Target, the single-stranded DNA-binding protein from Bacteriovoracales (the sequence may be one domain of it): MSFSQIIIVGHLGADPDLKYTKSQTPVINLSVGSHERLRPTDPKDKKPKTYWHKCRKFGKLAETYKSMLKKGDKVFLKGQLVYDSWEDRSGRHHKDAIIEIDYLEKMHYENVTIDLGE
Starting binder, a minibinder of 66 residues: GRVRRAKRVMMRMAKGSPVAQGFVLAAAEMLEEVEDDEEFRVEARVFMRFIRHEVEEDEERRRRAQ

A model of the two together, with the target as the first chain:
Amino acid sequence: MSFSQIIIVGHLGADPDLKYTKSQTPVINLSVGSHERLRPTDPKDKKPKTYWHKCRKFGKLAETYKSMLKKGDKVFLKGQLVYDSWEDRSGRHHKDAIIEIDYLEKMHYENVTIDLGE
Amino acid sequence: GRVRRAKRVMMRMAKGSPVAQGFVLAAAEMLEEVEDDEEFRVEARVFMRFIRHEVEEDEERRRRAQ
């Protein structure tokens, strides 16, 4: 048995994009940004890049994610890395890295209403 | 400090699940980078919920294999 997982803590770069397959299965597409983790061997003045990950979920949870999430929300997600190959109208080949989401949780910084003086 | 304590708790939660134990190691590394106390608490709580979820999934798979 083999094993692989991708875990991302990041922010949505756009509102979720809900679509339906030909068979009417819901699919949600998310763009999730994470910052590069610099290595000790990187130049000291290097600034972290932001990487944008294409993430998707099929099924009933896709509709839930549409109503639950918006641009800027911080999320924790776990999924599998897959590669979609497709050909555009000009015959050019593309290979997209996509994370198929297994688990997602919105990070709420839920109010701690300890307020006095605020 | 707080990361070492969180790692100890998470590893105890992950007992019997090699997959969850692997995540604890990654989670501890991520928590080392968190400076803000509120962010630390929120992220640690999320990671612990995920660990619990993974352990329950492993137990269910084991029961069904019987």
Every structure here, and every verdict on binding, comes out of a computation, not a measurement.

Start on the binder's third helix, at Phe50. The edit is Phe50Lys, which trades a flat, greasy ring for a long chain with a positive charge. What does that do to the starting design, our first baseline?

Prediction: the edit is computed to be unfavorable, by a plain margin. The contacts cannot tell us why, because the model settles on no trustworthy binding pose for either version. The baseline stays as it is.

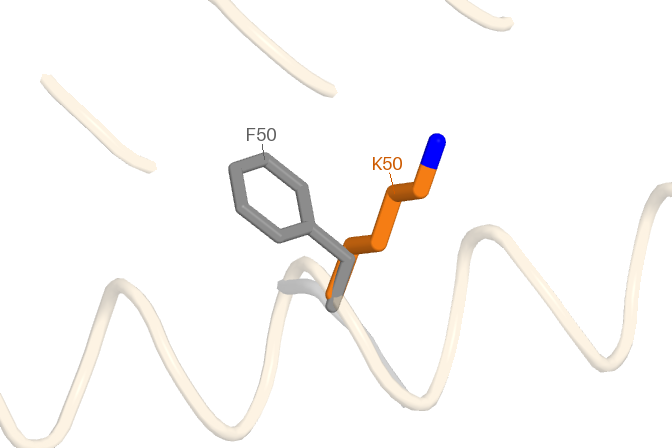
Phe50Lys, with the old binder laid onto the new pose: the old side chain is gray, the new one orange and the target's residues would be blue, but none is close enough to be drawn. Throughout, dashed lines are the polar contacts of just the one model drawn; the text counts only contacts that most of the models share.

Stay on the third helix and move to Arg49. The edit is Arg49Tyr: a positive charge goes, and an aromatic ring with a hydroxyl comes in. Does the trade pay?

Prediction: this variant is expected to hurt, again plainly. Neither version has a pose the model is sure of, so the loss has no explanation in contacts. Arg49 stays, and the baseline is still the starting design.

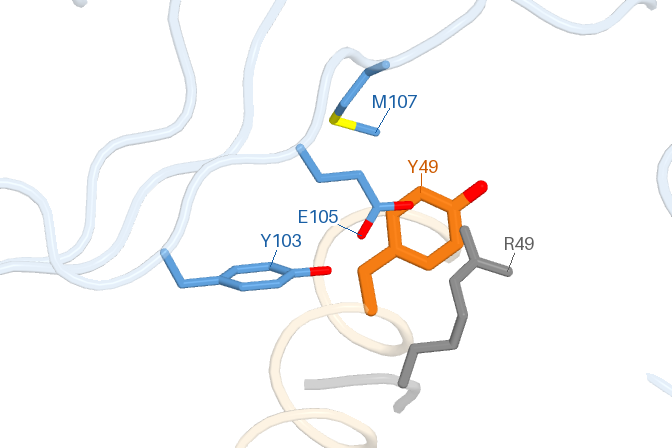
Arg49Tyr, drawn with the target's Tyr103, Glu105 and Met107.

Now the second helix, where Ala27 carries almost no side chain. The edit is Ala27Leu, which adds a branched, greasy one. What should we expect from the extra bulk?

Prediction: the edit is computed to be favorable, a plain gain. Before it, no reliable pose exists; after it, the binder's Leu27 rests against the target's Ile7 and Phe76, two hydrophobic residues on neighboring strands. A likely reason is that leucine offers them a greasy surface that alanine is too small to supply. Ala27Leu is carried forward into the baseline.

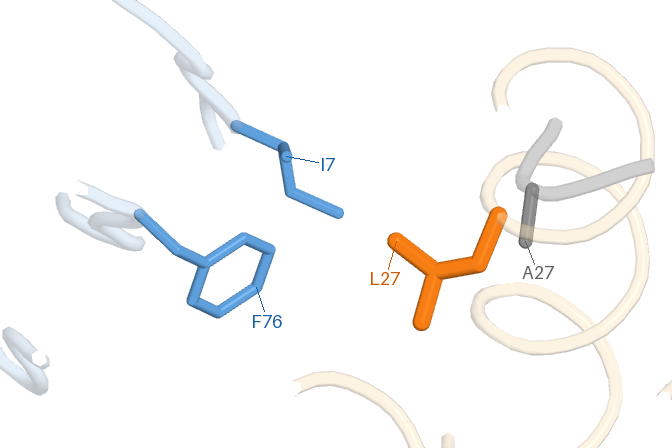
Ala27Leu, drawn with the target's Ile7 and Phe76.

With Leu27 in place, return to the third helix and look at Phe47. The edit is Phe47Ser, a large aromatic ring replaced by a small polar group. How does the variant fare?

Prediction: it is expected to hurt, and plainly so. In the baseline, the binder's Phe47 lies against the target's Val9 and Phe76. With serine there, the model no longer commits to a pose. Serine is probably too small and too polar to replace that hydrophobic contact. The baseline is unchanged.

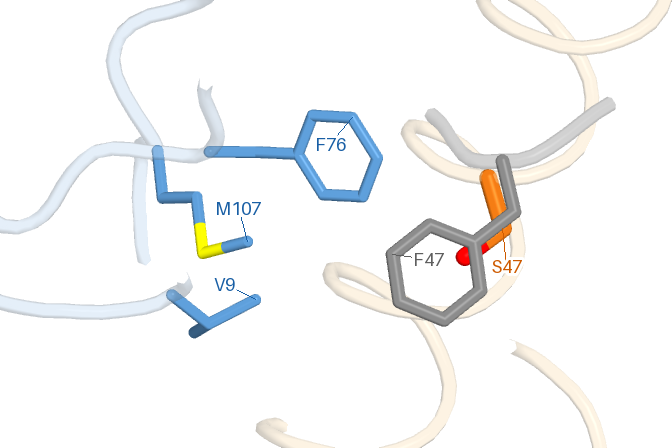
Phe47Ser, drawn with the target's Val9, Phe76 and Met107.

Next, two edits at once, both on the third helix: Glu43Trp, an acid swapped for the largest aromatic side chain, and Phe50Ala, a ring cut back to a methyl group. What does the pair do together?

Prediction: the pair is computed to be strongly unfavorable. In the baseline, the binder's Glu43 forms a salt bridge with the target's Lys74 and touches Met107, while Phe50 covers Phe76, Lys78 and Tyr103. The variant has no dependable pose, so all of these contacts are in doubt. Losing a charge partner and a greasy ring could each contribute, but this variant cannot divide the blame. Both edits are dropped.

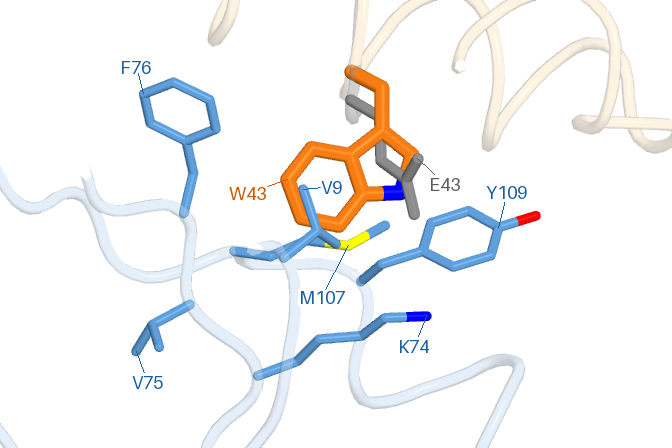
Glu43Trp, from the variant that also carries Phe50Ala, drawn with the target's Lys74, Phe76, Met107 and Tyr109 among others.

Further along the same helix sits Glu54. The edit is Glu54Arg, which turns a negative charge into a positive one. Does the sign matter here?

Prediction: the edit is expected to hurt, by a plain margin. The binder's Glu54 pairs with the target's Lys78 in a salt bridge, and with arginine the confident pose is gone. The simplest inference is repulsion, since arginine and lysine are both positive. The baseline keeps Glu54.

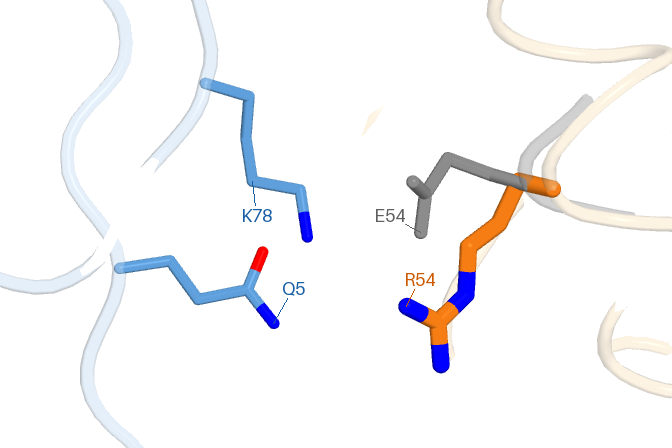
Glu54Arg, drawn with the target's Gln5 and Lys78.

Back to Phe50, this time alone. The edit is Phe50Trp: still aromatic, still mostly greasy, but bigger. Is a larger ring a better ring?

Prediction: no, this one is computed to be strongly unfavorable. The baseline's Phe50 sits against the target's Phe76, Lys78 and Tyr103, and the tryptophan variant yields no pose to rely on. Perhaps the space that phenylalanine fills cannot take the extra size. Phe50 stays in the baseline.

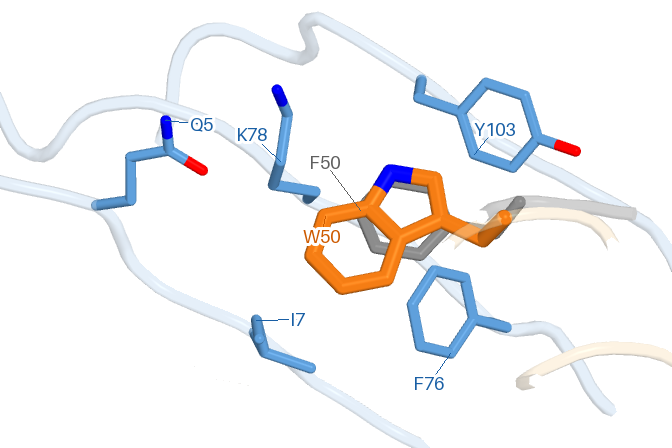
Phe50Trp, drawn with the target's Phe76, Lys78 and Tyr103 among others.

What about a very small change on the third helix? The edit is Glu39Gln, which keeps the shape of the side chain nearly the same and removes its charge.

Prediction: the edit is computed to be neutral, with no real change either way. The binder's Gln39 keeps its contact with the target's Tyr109 but loses Glu39's salt bridge with Lys74. Elsewhere, the binder's Phe23 lets go of the target's Phe3 and Lys78. One plausible reason for the small effect is that Glu43 still offers Lys74 a negative partner. With nothing gained, the baseline keeps Glu39.

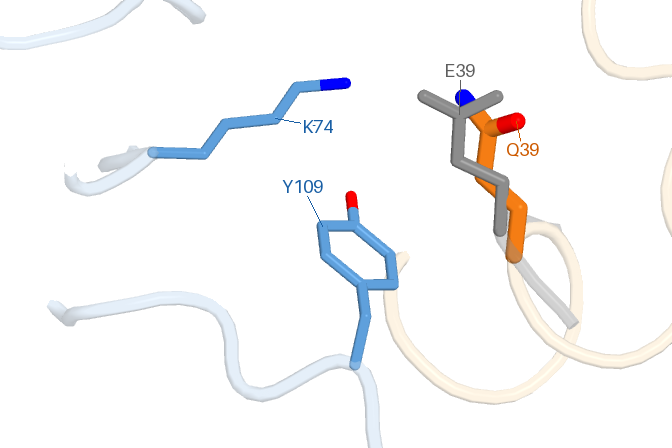
Glu39Gln, drawn with the target's Lys74 and Tyr109.

Now a pair that spans two helices: Phe23Met on the second, a ring exchanged for a flexible greasy chain, and Arg41Phe on the third, a charge exchanged for a ring. Do they improve the baseline?

Prediction: together they are expected to hurt, plainly. The binder's Phe23 touches the target's Phe3, Gln5, Ile7 and Lys78, whereas Arg41 has no lasting contact with the target. The variant has no credible pose. Losing the ring at position 23 is one possible cause, but the added phenylalanine at 41 could matter too, and the two are not separated. Neither edit is kept.

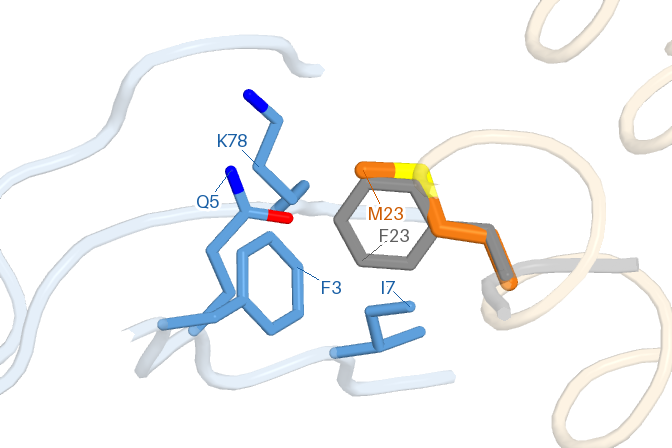
Phe23Met, from the variant that also carries Arg41Phe, drawn with the target's Phe3, Gln5, Ile7 and Lys78.

Another pair, both on the third helix: Arg45Ala, which trims a long charged chain to a methyl group, and Glu54Met, which replaces an acid with a greasy chain. Where does this variant land?

Prediction: level with the baseline, neither favorable nor unfavorable. The binder's Arg45 has no stable target contact to lose, and Ala45 gains only a marginal touch on Val112 and Ile114. Met54 gives up Glu54's salt bridge with the target's Lys78 and keeps just a slight contact there. Perhaps neither position carries much of the predicted binding, although two opposite effects could also cancel. The baseline does not move.

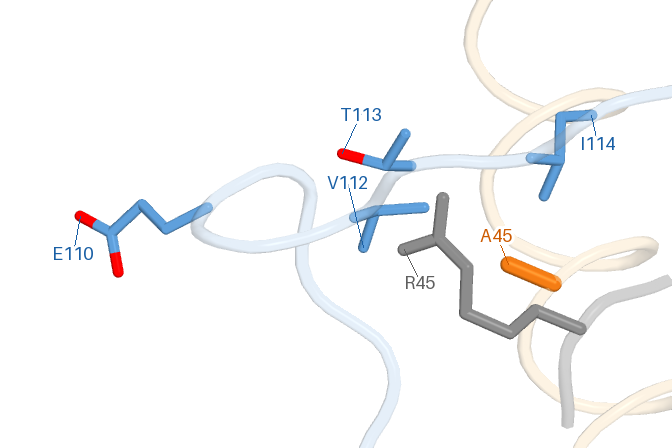
Arg45Ala, from the variant that also carries Glu54Met, drawn with the target's Glu110, Val112, Thr113 and Ile114.

Consider positions 23 and 54 together. The edits are Phe23Tyr on the second helix, which adds a hydroxyl to the ring, and Glu54Ser on the third, which swaps an acid for a small polar group. What is the joint result?

Prediction: the pair is computed to be favorable, by a plain margin. The binder's Tyr23 still rests on the target's Gln5 and Ile7 and now hydrogen-bonds to Gln5, though it gives up Phe3 and Lys78. Ser54 has no settled contact, so the salt bridge with Lys78 is gone. Away from the edits, the binder's Glu38 gains a hydrogen bond to the backbone of the target's Glu110, and Val19 leaves Phe3. The new hydroxyl may well help by meeting a polar neighbor, but the variant does not isolate it. Both edits join Leu27 in the baseline.

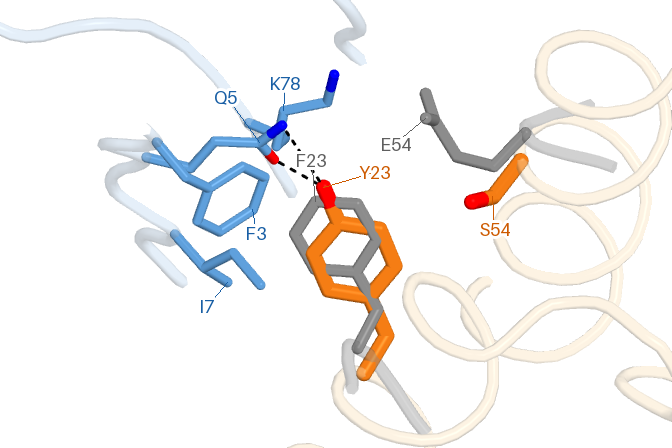
Phe23Tyr and Glu54Ser, drawn with the target's Phe3, Gln5, Ile7 and Lys78.

On the second helix, Met30 is a flexible greasy residue. The edit is Met30Tyr, which brings an aromatic ring with a hydroxyl at its tip. Does it suit the spot?

Prediction: very much so; the edit is computed to be strongly favorable. Met30 already lies on the target's Val9. Tyr30 keeps that contact and adds a hydrogen bond to Lys74. The binder's Glu43 also comes to rest on the target's Tyr109, while Leu27 loses Phe76. A fair inference is that tyrosine suits a place where a greasy residue and a polar one lie side by side. Met30Tyr enters the baseline.

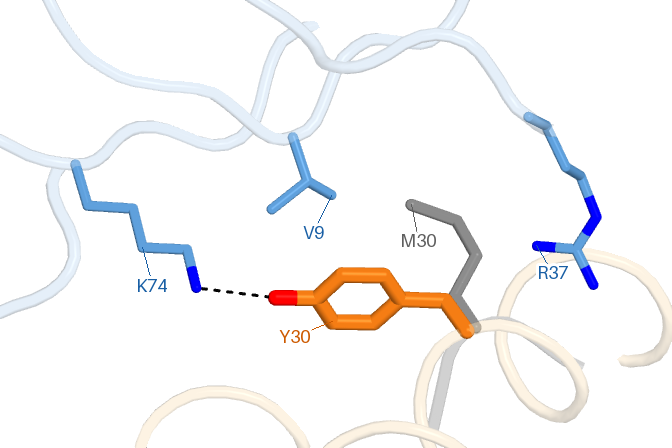
Met30Tyr, drawn with the target's Val9, Arg37 and Lys74.

Two more edits on the third helix arrive together: Glu38Lys, which reverses a charge, and Val42Leu, which lengthens a greasy side chain slightly. Which way does the variant go?

Prediction: it is expected to hurt, by a plain margin. The binder's Glu38 touches the target's Glu110 and Asn111 and hydrogen-bonds to the backbone of Asn111; Lys38 has a salt bridge with Glu110 instead. Leu42 keeps Val42's contacts with Met107 and Tyr109 and adds His108. Elsewhere, Leu27 regains Phe76, and Glu39 gains a salt bridge with Lys74 and a hydrogen bond to Tyr109. On paper that looks like a fair exchange, so the contacts do not explain the loss, and neither edit can be singled out. The baseline stands.

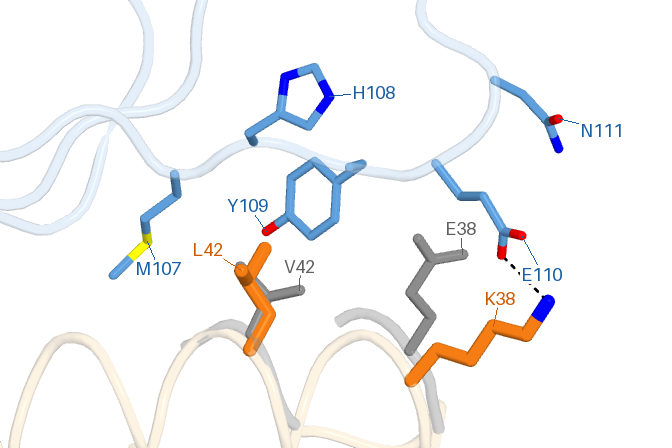
Val42Leu and Glu38Lys, drawn with the target's Met107, His108, Tyr109, Glu110 and Asn111.

What if position 54, now serine, becomes an acid again? The edit is Ser54Glu, made by itself.

Prediction: the edit is computed to make no real difference. The binder's Glu54 recovers its salt bridge with the target's Lys78, where Ser54 has no steady partner. Perhaps the attraction is offset by the cost of taking water away from two charged groups. The baseline keeps Ser54.

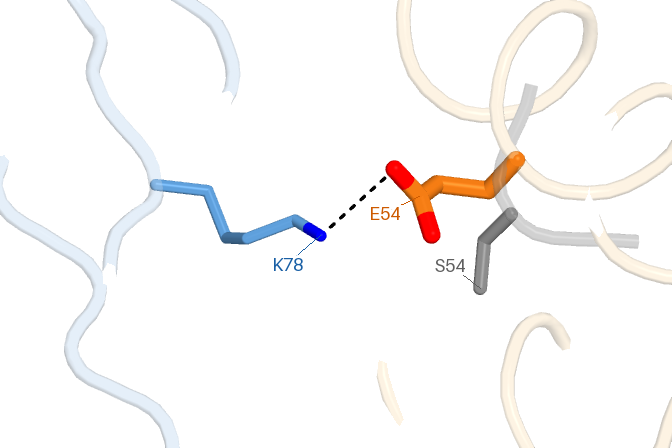
Ser54Glu, drawn with the target's Lys78.

Phe47 comes up once more. The edit is Phe47Leu, which stays hydrophobic but gives up the aromatic ring. Is greasiness enough?

Prediction: it is not, and the edit is computed to be strongly unfavorable. The binder's Leu47 holds on to the target's Phe76 but loses Val9. Val42 also loses Met107, while Leu27 picks up Phe76. Leucine is probably too small to span both residues that the phenylalanine ring reaches. The baseline keeps Phe47.

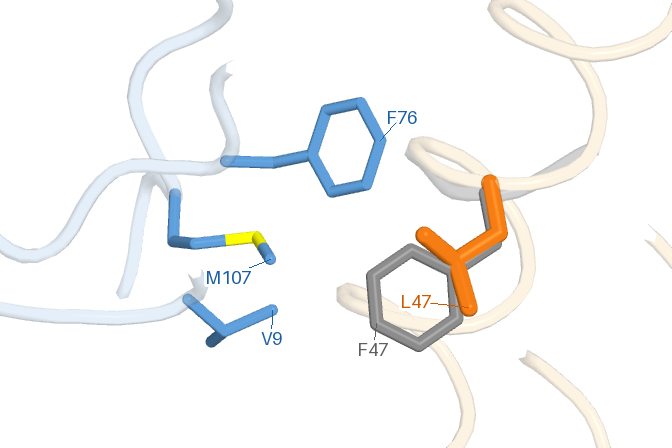
Phe47Leu, drawn with the target's Val9, Phe76 and Met107.

Finally, Tyr30 on the second helix. The edit is Tyr30Phe, which removes a single hydroxyl and leaves the ring. How much can one small group weigh?

Prediction: a great deal; the edit is expected to hurt badly. The binder's Phe30 still lies on the target's Val9, but the hydrogen bond to Lys74 is gone, and Glu43 no longer touches Tyr109. Since the ring remains, the hydroxyl is the likely source of much of Tyr30's predicted benefit. The baseline keeps Tyr30.

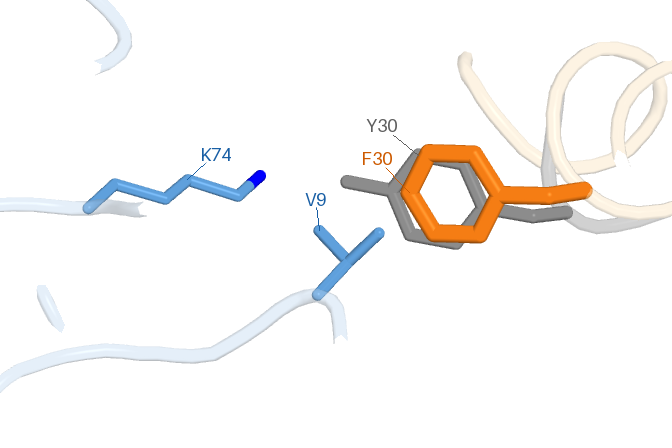
Tyr30Phe, drawn with the target's Val9 and Lys74.

The best design overall is therefore the starting binder with Phe23Tyr, Ala27Leu, Met30Tyr and Glu54Ser. It is computed to be far more favorable than the start, and its predicted pose is now a confident one.

Final design: GRVRRAKRVMMRMAKGSPVAQGYVLALAEYLEEVEDDEEFRVEARVFMRFIRHSVEEDEERRRRAQ

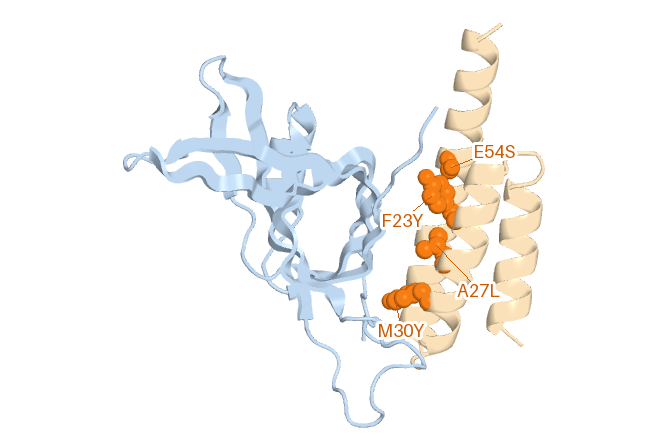
The whole final complex, with the target in pale blue, the binder in pale orange and the side chains that differ from the start as orange spheres.

So what does this target want from a binder? The predictions favor a greasy center on the third helix. Phe47 covers the target's Val9 and Phe76, and neither serine nor leucine replaces it. Phe50 covers Phe76, Lys78 and Tyr103; lysine and tryptophan both do worse there, and alanine fails in a pair. Keep phenylalanine at both positions. Val42 and Val46 add contacts around Met107, though Val42 is tested only in a pair and Val46 not at all.

Around that center, the predictions favor side chains that combine a ring with a polar tip. Tyr30 is the clearest case, since it needs both its contact with Val9 and its hydrogen bond to Lys74. Tyr23, near Gln5 and Ile7, looks similar, but its gain arrives together with Glu54Ser. Leucine at 27 is favored over alanine.

Charge calls for more care. The target shows Lys74 and Arg37 to the binder's acids: Glu43 bridges the first, and Glu29 and Glu33 bridge the second, although none of these is tested alone. Arg49 pairs with the target's Glu105 in the final pose, and replacing it with tyrosine hurts the starting design. Avoid a positive charge at 54, facing Lys78, but do not count on an acid there either, because serine does just as well. A salt bridge that looks good in a model is not always one that improves the prediction.